User: The target is thioredoxin from an unclassified Pseudomonas, with the sequence MPLIPVHGLSDLRELLESTRRQHPSLLLVGSQQWPPCVELQPKIALLATVLPEIRFYAFNVDDYEEDFLHIPLMELFSARQIKYLPSQVLLPCNGEARVISTANVQEIEQELADMH
The binder is a 93-residue minibinder, and its starting sequence is MSLSEENKKKATKKIVELFKKEIEKKVDPKEAEKYDIFLTFLEIKLMAAKNSDEMEIVLRIASKLLRKMMKELSEEDAEELVEEAIDLIKEYE

Folding the sequences together gives this model.
Amino acid sequence: MPLIPVHGLSDLRELLESTRRQHPSLLLVGSQQWPPCVELQPKIALLATVLPEIRFYAFNVDDYEEDFLHIPLMELFSARQIKYLPSQVLLPCNGEARVISTANVQEIEQELADMH
Amino acid sequence: MSLSEENKKKATKKIVELFKKEIEKKVDPKEAEKYDIFLTFLEIKLMAAKNSDEMEIVLRIASKLLRKMMKELSEEDAEELVEEAIDLIKEYE
């Protein structure tokens, strides 16, 4: 099952800044130019098929290569503590977004299990 | 096109460290963390470059971007940073 793509900084910002959501969610932040991201994505897609109660989103930084590194994107990432790729952003139904930066799907699965 | 993937990886690691050290000279450690995502993108773009000429293009763009993001970095220091990074590429060719 494919992840739900997030298109545009406005939608990304809203997703990251909201503290109330209808579904517990995970946002996968990555690049198709970066092998750890490419290797992780199908594992997360599989996880999405077995956890239907969780909304899985994907944001591809490659879409924002207008000036090599899109400054507003980098400022948003810095403000939200997204420092490395791949990163996962846990989005509980109620509460602040929390960033984890791992390529280990078992750690991601445990974090999702602990998310309320 | 004389740069092997292994040597490109080595040069990239040194270049990212060089940029990180320059950032750390200009701002305190907490402020320097703002640039971790920039360093991540730099690494990714250097590794995606097909040859040393493309790596140099990446470095020149990255230097200009860093100047826009970091007012503490002068044009002279940014040019020196790029020249040092290009020298690192040549060491691995």
């Amino acid at each position: 099952m494919p992840l739900i793509p997030v298109h545009g900084l406005s939608d990304l910002r809203e997703l990251l800044e909201s503290t109330r959501r209808q579904h517990p969610s995970l946002l996968l932040v990555g690049s198709q130019q970066w092998p750890p991201c490419v290797e992780l994505q199908p594992k997360i897609a599989l996880l999405a098929t077995v956890l239907p109660e969780i909304r899985f989103y994907a944001f591809n930084v490659d879409d924002y290569e207008e000036d090599f590194l899109h400054i507003p994107l980098m400022e948003l990432f810095s403000a939200r503590q997204i420092k490395y790729l791949p990163s996962q952003v846990l989005l509980p139904c109620n509460g602040e977004a929390r960033v984890i930066s791992t390529a280990n799907v078992q750690e991601i699965e445990q974090e999702l299990a602990d998310m309320h | 096109m004389s740069l092997s993937e292994e040597n490109k990886k080595k040069a990239t690691k040194k270049i990212v460290e060089l940029f990180k050290k320059e950032i750390e000279k200009k701002v305190d450690p907490k402020e320097a963390e703002k640039y971790d995502i920039f360093l991540t993108f730099l690494e990714i773009k250097l590794m995606a470059a097909k040859n040393s000429d493309e790596m140099e293009i990446v470095l020149r763009i990255a230097s200009k971007l860093l100047r826009k993001m970091m007012k503490e970095l002068s044009e002279e220091d940014a040019e020196e940073l790029v020249e040092e990074a290009i020298d690192l590429i040549k060491e691995y060719e």
Both the structures and the binding outcomes discussed here are computed from models of the two proteins together; none is measured.

User: The first round is p.Thr40Asp/p.Ile44Leu, both in the binder's helix 2. Thr40 hydrogen-bonds through its side chain to the backbone of target Lys83 and touches Tyr84 and Leu85. Ile44 lies against target Gln33, Trp34 and Leu85. How does this variant fare against the parent sequence?

Reply: It is predicted to fare far worse, so the parent sequence stays unchanged. The model finds no dependable placement for this variant, so there are no new contacts to interpret. Nor can the loss be assigned to either edit, since they are made together.

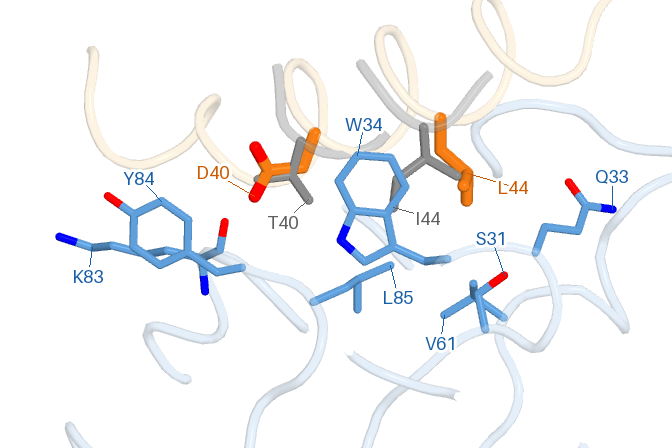
Binder edits p.Thr40Asp and p.Ile44Leu near target Trp34, Lys83, Tyr84 and Leu85, with old side chains in gray, new ones in orange and target residues in blue. The close-ups each come from a single predicted structure, whose polar contacts are dashed; the discussion ignores those that don't recur across predictions.

User: Next is p.Asp36Glu/p.Ile44Met, again in helix 2. Asp36 rests on target Lys83, and Ile44 has the contacts just described. Does the pair favour binding or disfavour it?

Reply: It disfavours it strongly, by prediction, and is not kept. Glu36 still reaches Lys83. Met44 keeps Trp34 and Leu85 but trades Gln33 for Ser31, while the binder's Lys45 loses its hydrogen bond to Gln33. That lost bond may contribute, but the changes look small beside the size of the drop.

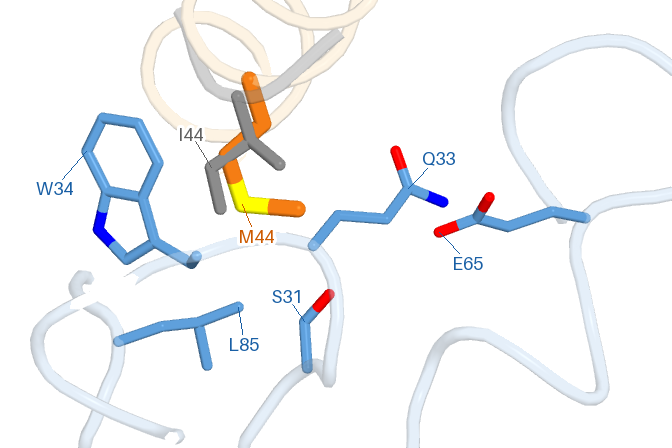
The binder edit p.Ile44Met beside target Ser31, Gln33, Trp34 and Leu85.

User: Now p.Thr40Asn alone. Thr40 still has its hydrogen bond to the Lys83 backbone and its contacts with Tyr84 and Leu85. I need a binder at least as good as the parent sequence. Does this one clear that bar?

Reply: Yes, and it is predicted to surpass it, so Asn40 is carried forward. Its side chain now hydrogen-bonds to the backbone of target Leu85 and still touches Tyr84. Nearby, the binder's Ile37 gains a backbone-to-backbone hydrogen bond with Lys83. A polar side chain that can hydrogen-bond probably suits this spot, where target backbone is within reach.

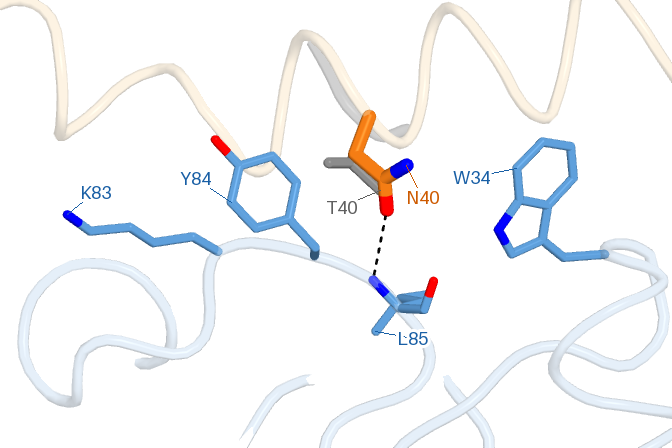
The binder edit p.Thr40Asn near target Lys83, Tyr84 and Leu85.

User: The same position changes again with p.Asn40Phe, which puts at risk the hydrogen bond to Leu85 and the contact with Tyr84. Does the binder bind the target better with it?

Reply: No, much worse, according to the prediction, and Asn40 stays. Phe40 touches more of the target, meeting Trp34, Tyr84 and Leu85, but its side chain cannot hydrogen-bond as asparagine's does. Ile37's backbone bond to Lys83 goes too. Losing polar pairing probably outweighs the added hydrophobic contact.

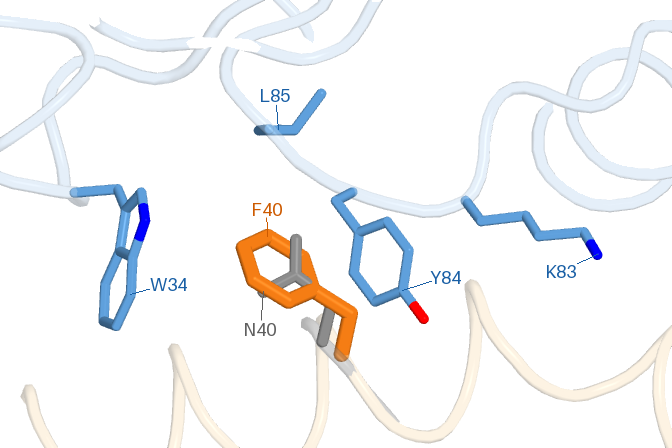
The binder edit p.Asn40Phe near target Trp34, Lys83, Tyr84 and Leu85.

User: The following round is p.Leu42Phe/p.Glu43Arg, still in helix 2. Leu42 touches target Phe68, and Glu43 lies against Trp34. Does this make the binder stickier to the target?

Reply: No, less sticky, the models predict, and neither edit is kept. Phe42 still meets Phe68 and Arg43 still meets Trp34, so the direct contacts look alike. What disappears is Ile37's backbone hydrogen bond with Lys83, which may account for part of the loss. The two edits cannot be separated.

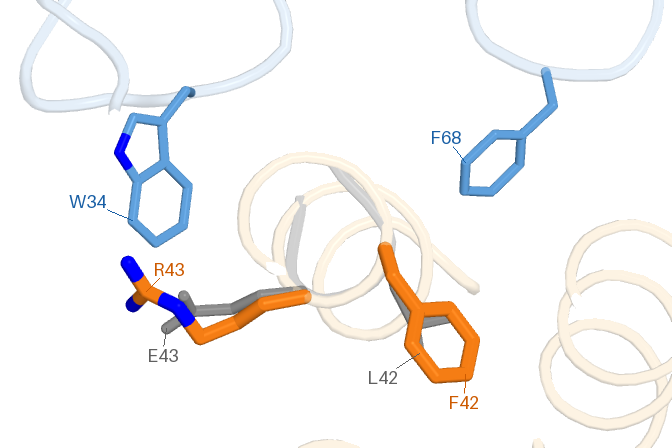
The binder edits p.Leu42Phe and p.Glu43Arg beside target Phe68 and Trp34.

User: Then comes p.Glu43Leu/p.Leu65Phe. Glu43 touches Trp34 from helix 2; Leu65, in helix 3, covers target Phe68, Ile71 and Met74. How does the substitution alter the interaction between binder and target?

Reply: The interaction is predicted to be diminished, and the parent sequence stands. Leu43 keeps Trp34, and Phe65 even adds Leu69 to the old contacts of Leu65. Yet Ile37's backbone bond to Lys83 is again missing, a possible reason for the decline. Which edit matters more is unknown.

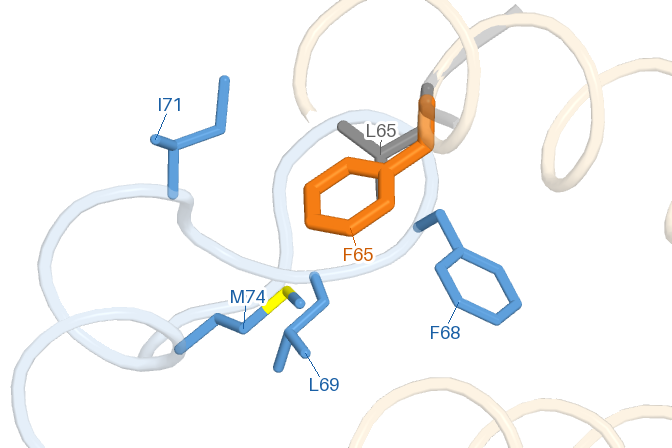
The binder edit p.Leu65Phe facing target Phe68, Leu69, Ile71 and Met74.

User: Helix 3 changes twice in p.Ala62Phe/p.Leu65Thr. Ala62 touches target Phe68, while Leu65 covers Phe68, Ile71 and Met74. How does this variant fare against the parent sequence?

Reply: It is predicted to fare better, and both edits are carried forward. Phe62 now lies on Leu69, and the smaller Thr65 touches Leu69 and Ile71. In helix 2, the binder's Phe41 gains Met74, Phe77 and Leu85, though it gives up Glu65. This fuller hydrophobic burial of Phe41 is a plausible reason, but the credit belongs to the pair.

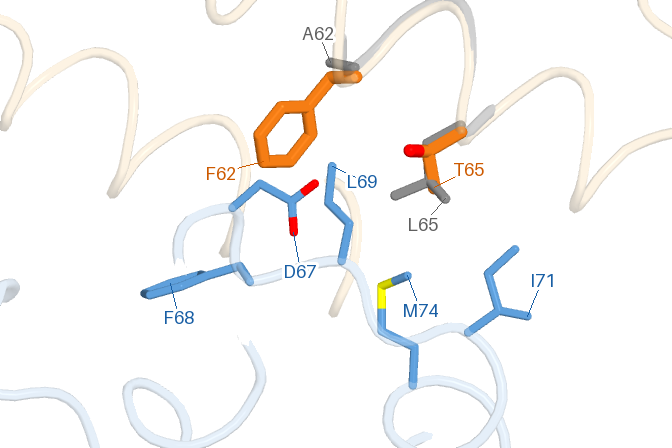
The binder edits p.Ala62Phe and p.Leu65Thr around target Phe68, Leu69, Ile71 and Met74.

User: Next is p.Glu80Arg in helix 4, where Glu80 has no steady contact with the target. Does this charge reversal favour binding or disfavour it?

Reply: Neither, it seems: the prediction is about level with the parent sequence, which remains in place. Arg80 has no steady target contact either. A side chain this far from the interface probably has little direct say in binding, even when its charge flips.

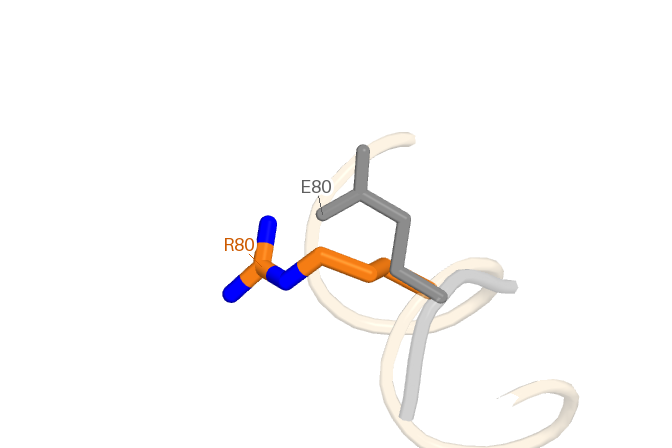
The binder edit p.Glu80Arg, with no target residue close enough to be drawn.

User: Now p.Ile61Ala/p.Val82Ala. Ile61, in helix 3, touches target Asp67; Val82, in helix 4, has no steady target contact. Does the variant clear the bar set by the parent sequence?

Reply: Yes, and it is predicted to surpass it, so both alanines are carried forward. The contacts do not explain why: Ala61 only grazes Leu69, and Ala82 still touches nothing steadily. The gain cannot be assigned to one edit.

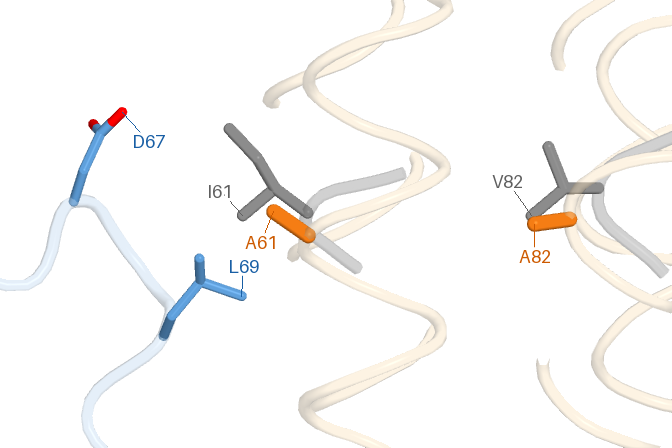
The binder edits p.Ile61Ala and p.Val82Ala, with target Asp67 and Leu69 drawn.

User: Back in helix 2, the round is p.Phe38Ser. Phe38 lies against target Met74. Does the binder bind the target better with serine?

Reply: No, worse, by prediction, so Phe38 stays. Ser38 has only faint contact with Leu69 and Met74. Serine is small and polar, so it probably leaves the hydrophobic Met74 poorly covered.

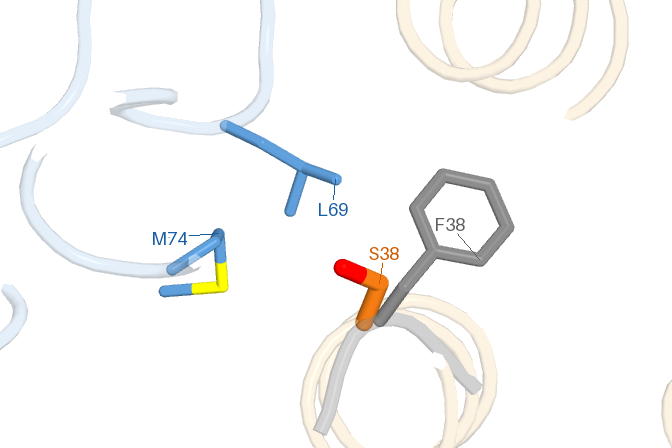
The binder edit p.Phe38Ser near target Leu69 and Met74.

User: Then p.Asp36Gln/p.Phe41Tyr. Asp36 rests on Lys83, and Phe41 reaches target Val61, Phe68, Met74, Phe77 and Leu85. Does this pair make the binder stickier?

Reply: No, far less sticky, the prediction says, and neither edit is kept. Gln36 touches Lys83 and Tyr84, but Tyr41 keeps only Val61 of Phe41's contacts. Tyrosine's added hydroxyl may sit poorly in such a hydrophobic setting, though Gln36, which lacks aspartate's negative charge, could also contribute.

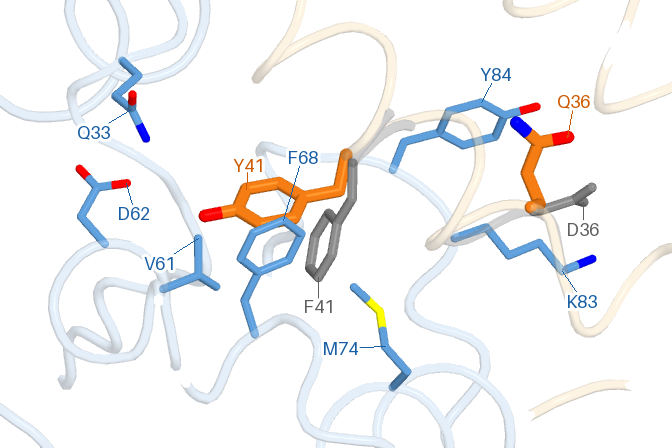
The binder edits p.Asp36Gln and p.Phe41Tyr near target Val61, Phe68, Met74, Lys83 and Tyr84.

User: The next round is p.Glu33Arg/p.Phe41Arg. Glu33, in helix 2, forms a salt bridge with target Lys83, and Phe41 has the broad contacts just listed. How is the interaction altered?

Reply: It is predicted to be greatly diminished, and the parent sequence holds. Arg33 hardly meets Lys83, as expected when two positive charges face each other. Arg41 touches Val61 and Leu69 and gains a salt bridge with Glu65, but loses Phe68, Met74, Phe77 and Leu85. Either change could hurt, and the round does not separate them.

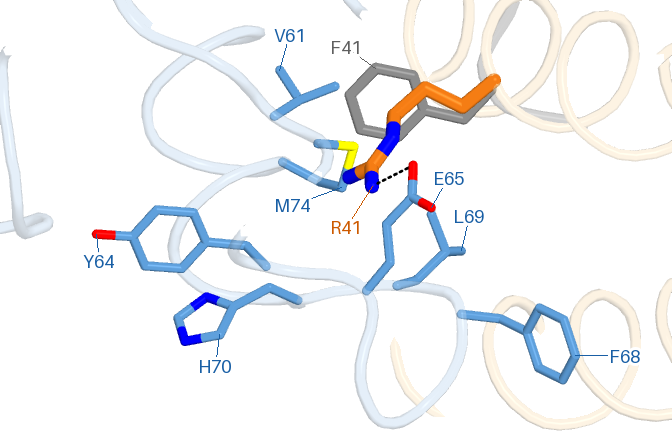
The binder edit p.Phe41Arg near target Val61, Glu65, Phe68, Leu69 and Met74.

User: Next is p.Lys34Ile/p.Phe38Val. Lys34, in helix 2, hydrogen-bonds through its backbone to target Ser78, and Phe38 covers Met74. How does this variant fare against the parent sequence?

Reply: Far worse, in the prediction, and it is set aside. Ile34 keeps the backbone bond and now touches Ser78 with its side chain too; Val38 still meets Met74. Valine's smaller size may cover Met74 less well, but the contribution of Ile34 is unknown.

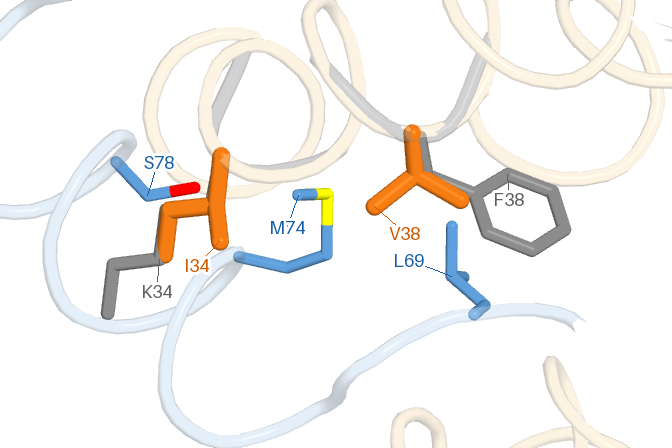
The binder edits p.Lys34Ile and p.Phe38Val near target Leu69, Met74 and Ser78.

User: Now p.Ile44Val by itself. Ile44 touches target Gln33, Trp34, Phe68 and Leu85. Does the edit favour binding or disfavour it?

Reply: Neither, it seems; the two are predicted to bind about equally, and Ile44 is retained. Val44 keeps Gln33, Trp34 and Phe68 and loses only Leu85. Valine is just slightly smaller and equally hydrophobic, which probably explains the tolerance.

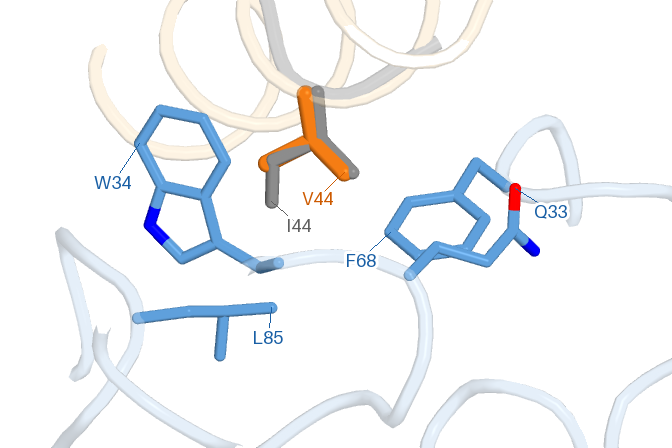
The binder edit p.Ile44Val beside target Gln33, Trp34, Phe68 and Leu85.

User: Another round pairs p.Glu33Ile/p.Phe41Tyr. Glu33 has its salt bridge with Lys83, and Phe41 its wide hydrophobic contacts. Is the result at least as good as the parent sequence?

Reply: No, it is predicted to fall far short, and the parent sequence stays. Ile33 touches Lys83 but, being uncharged, cannot form the salt bridge. Tyr41 hydrogen-bonds to Glu65 and keeps Val61 and Phe68, while losing Met74, Phe77 and Leu85. Both losses are plausible causes.

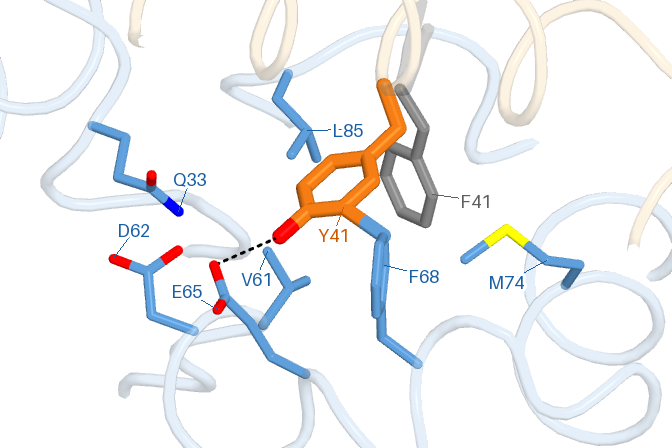
The binder edit p.Phe41Tyr near target Val61, Glu65, Phe68, Met74 and Leu85.

User: Position 38 returns with p.Phe38Trp, replacing the phenylalanine that lies on Met74. Does the binder bind the target better this way?

Reply: No, far worse, by prediction, so Phe38 remains. Trp38 touches more of the target, reaching Leu69, Ile71 and Met74, but the binder's Met69 loses its own contact with Met74. Tryptophan is probably too bulky here.

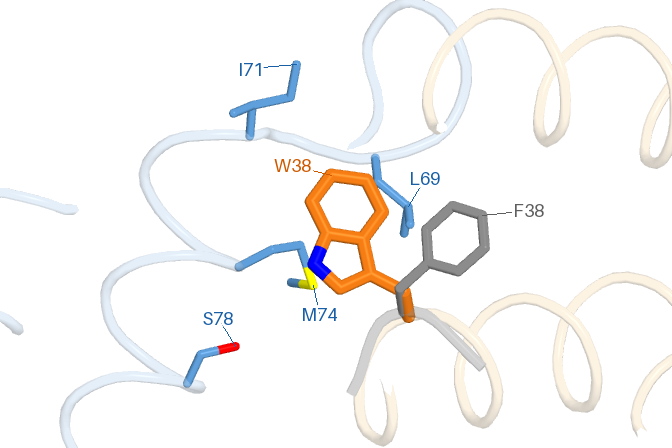
The binder edit p.Phe38Trp near target Leu69, Ile71 and Met74.

User: Which sequence stands as the overall best?

Reply: It is the parent sequence carrying Asn40, Ala61, Phe62, Thr65 and Ala82, predicted to bind far better than the starting design: MSLSEENKKKATKKIVELFKKEIEKKVDPKEAEKYDIFLNFLEIKLMAAKNSDEMEIVLRAFSKTLRKMMKELSEEDAEELAEEAIDLIKEYE

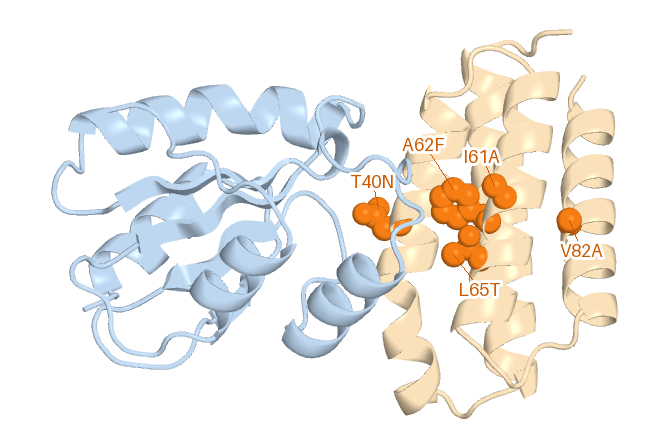
The whole modelled complex, with the target in pale blue, the binder in pale orange and the side chains that differ from the start as orange spheres.

User: What, then, does this target want from a binder?

Reply: The predictions favor a helix 2 that carries most of the interface, supported by helix 3.

At 38, keep phenylalanine over Met74: serine and tryptophan each do worse alone, and valine fails alongside another edit. At 41, a phenylalanine buried among Val61, Phe68, Met74, Phe77 and Leu85 looks best; tyrosine and arginine both coincide with large losses, though always with a second edit.

At 40, choose asparagine, which reaches the Leu85 backbone. Threonine is weaker and phenylalanine much worse, so extra hydrophobic contact is no substitute there. At 44, isoleucine or valine serves equally well, while leucine and methionine appear only in failed pairs.

Near Lys83, negative charge at 33 and 36 seems sensible. Replacing Glu33 goes badly, but only in pairs, and even glutamate at 36 fails when Met44 comes with it. At 43, glutamate against Trp34 is the safer choice, again on paired evidence.

In helix 3, Phe62 with Thr65 is favored as a pair. Ala61 with Ala82 also helps, for reasons the contacts do not show. Avoid judging an edit by contact alone: several variants touch as much of the target, or more, and are still predicted to bind worse.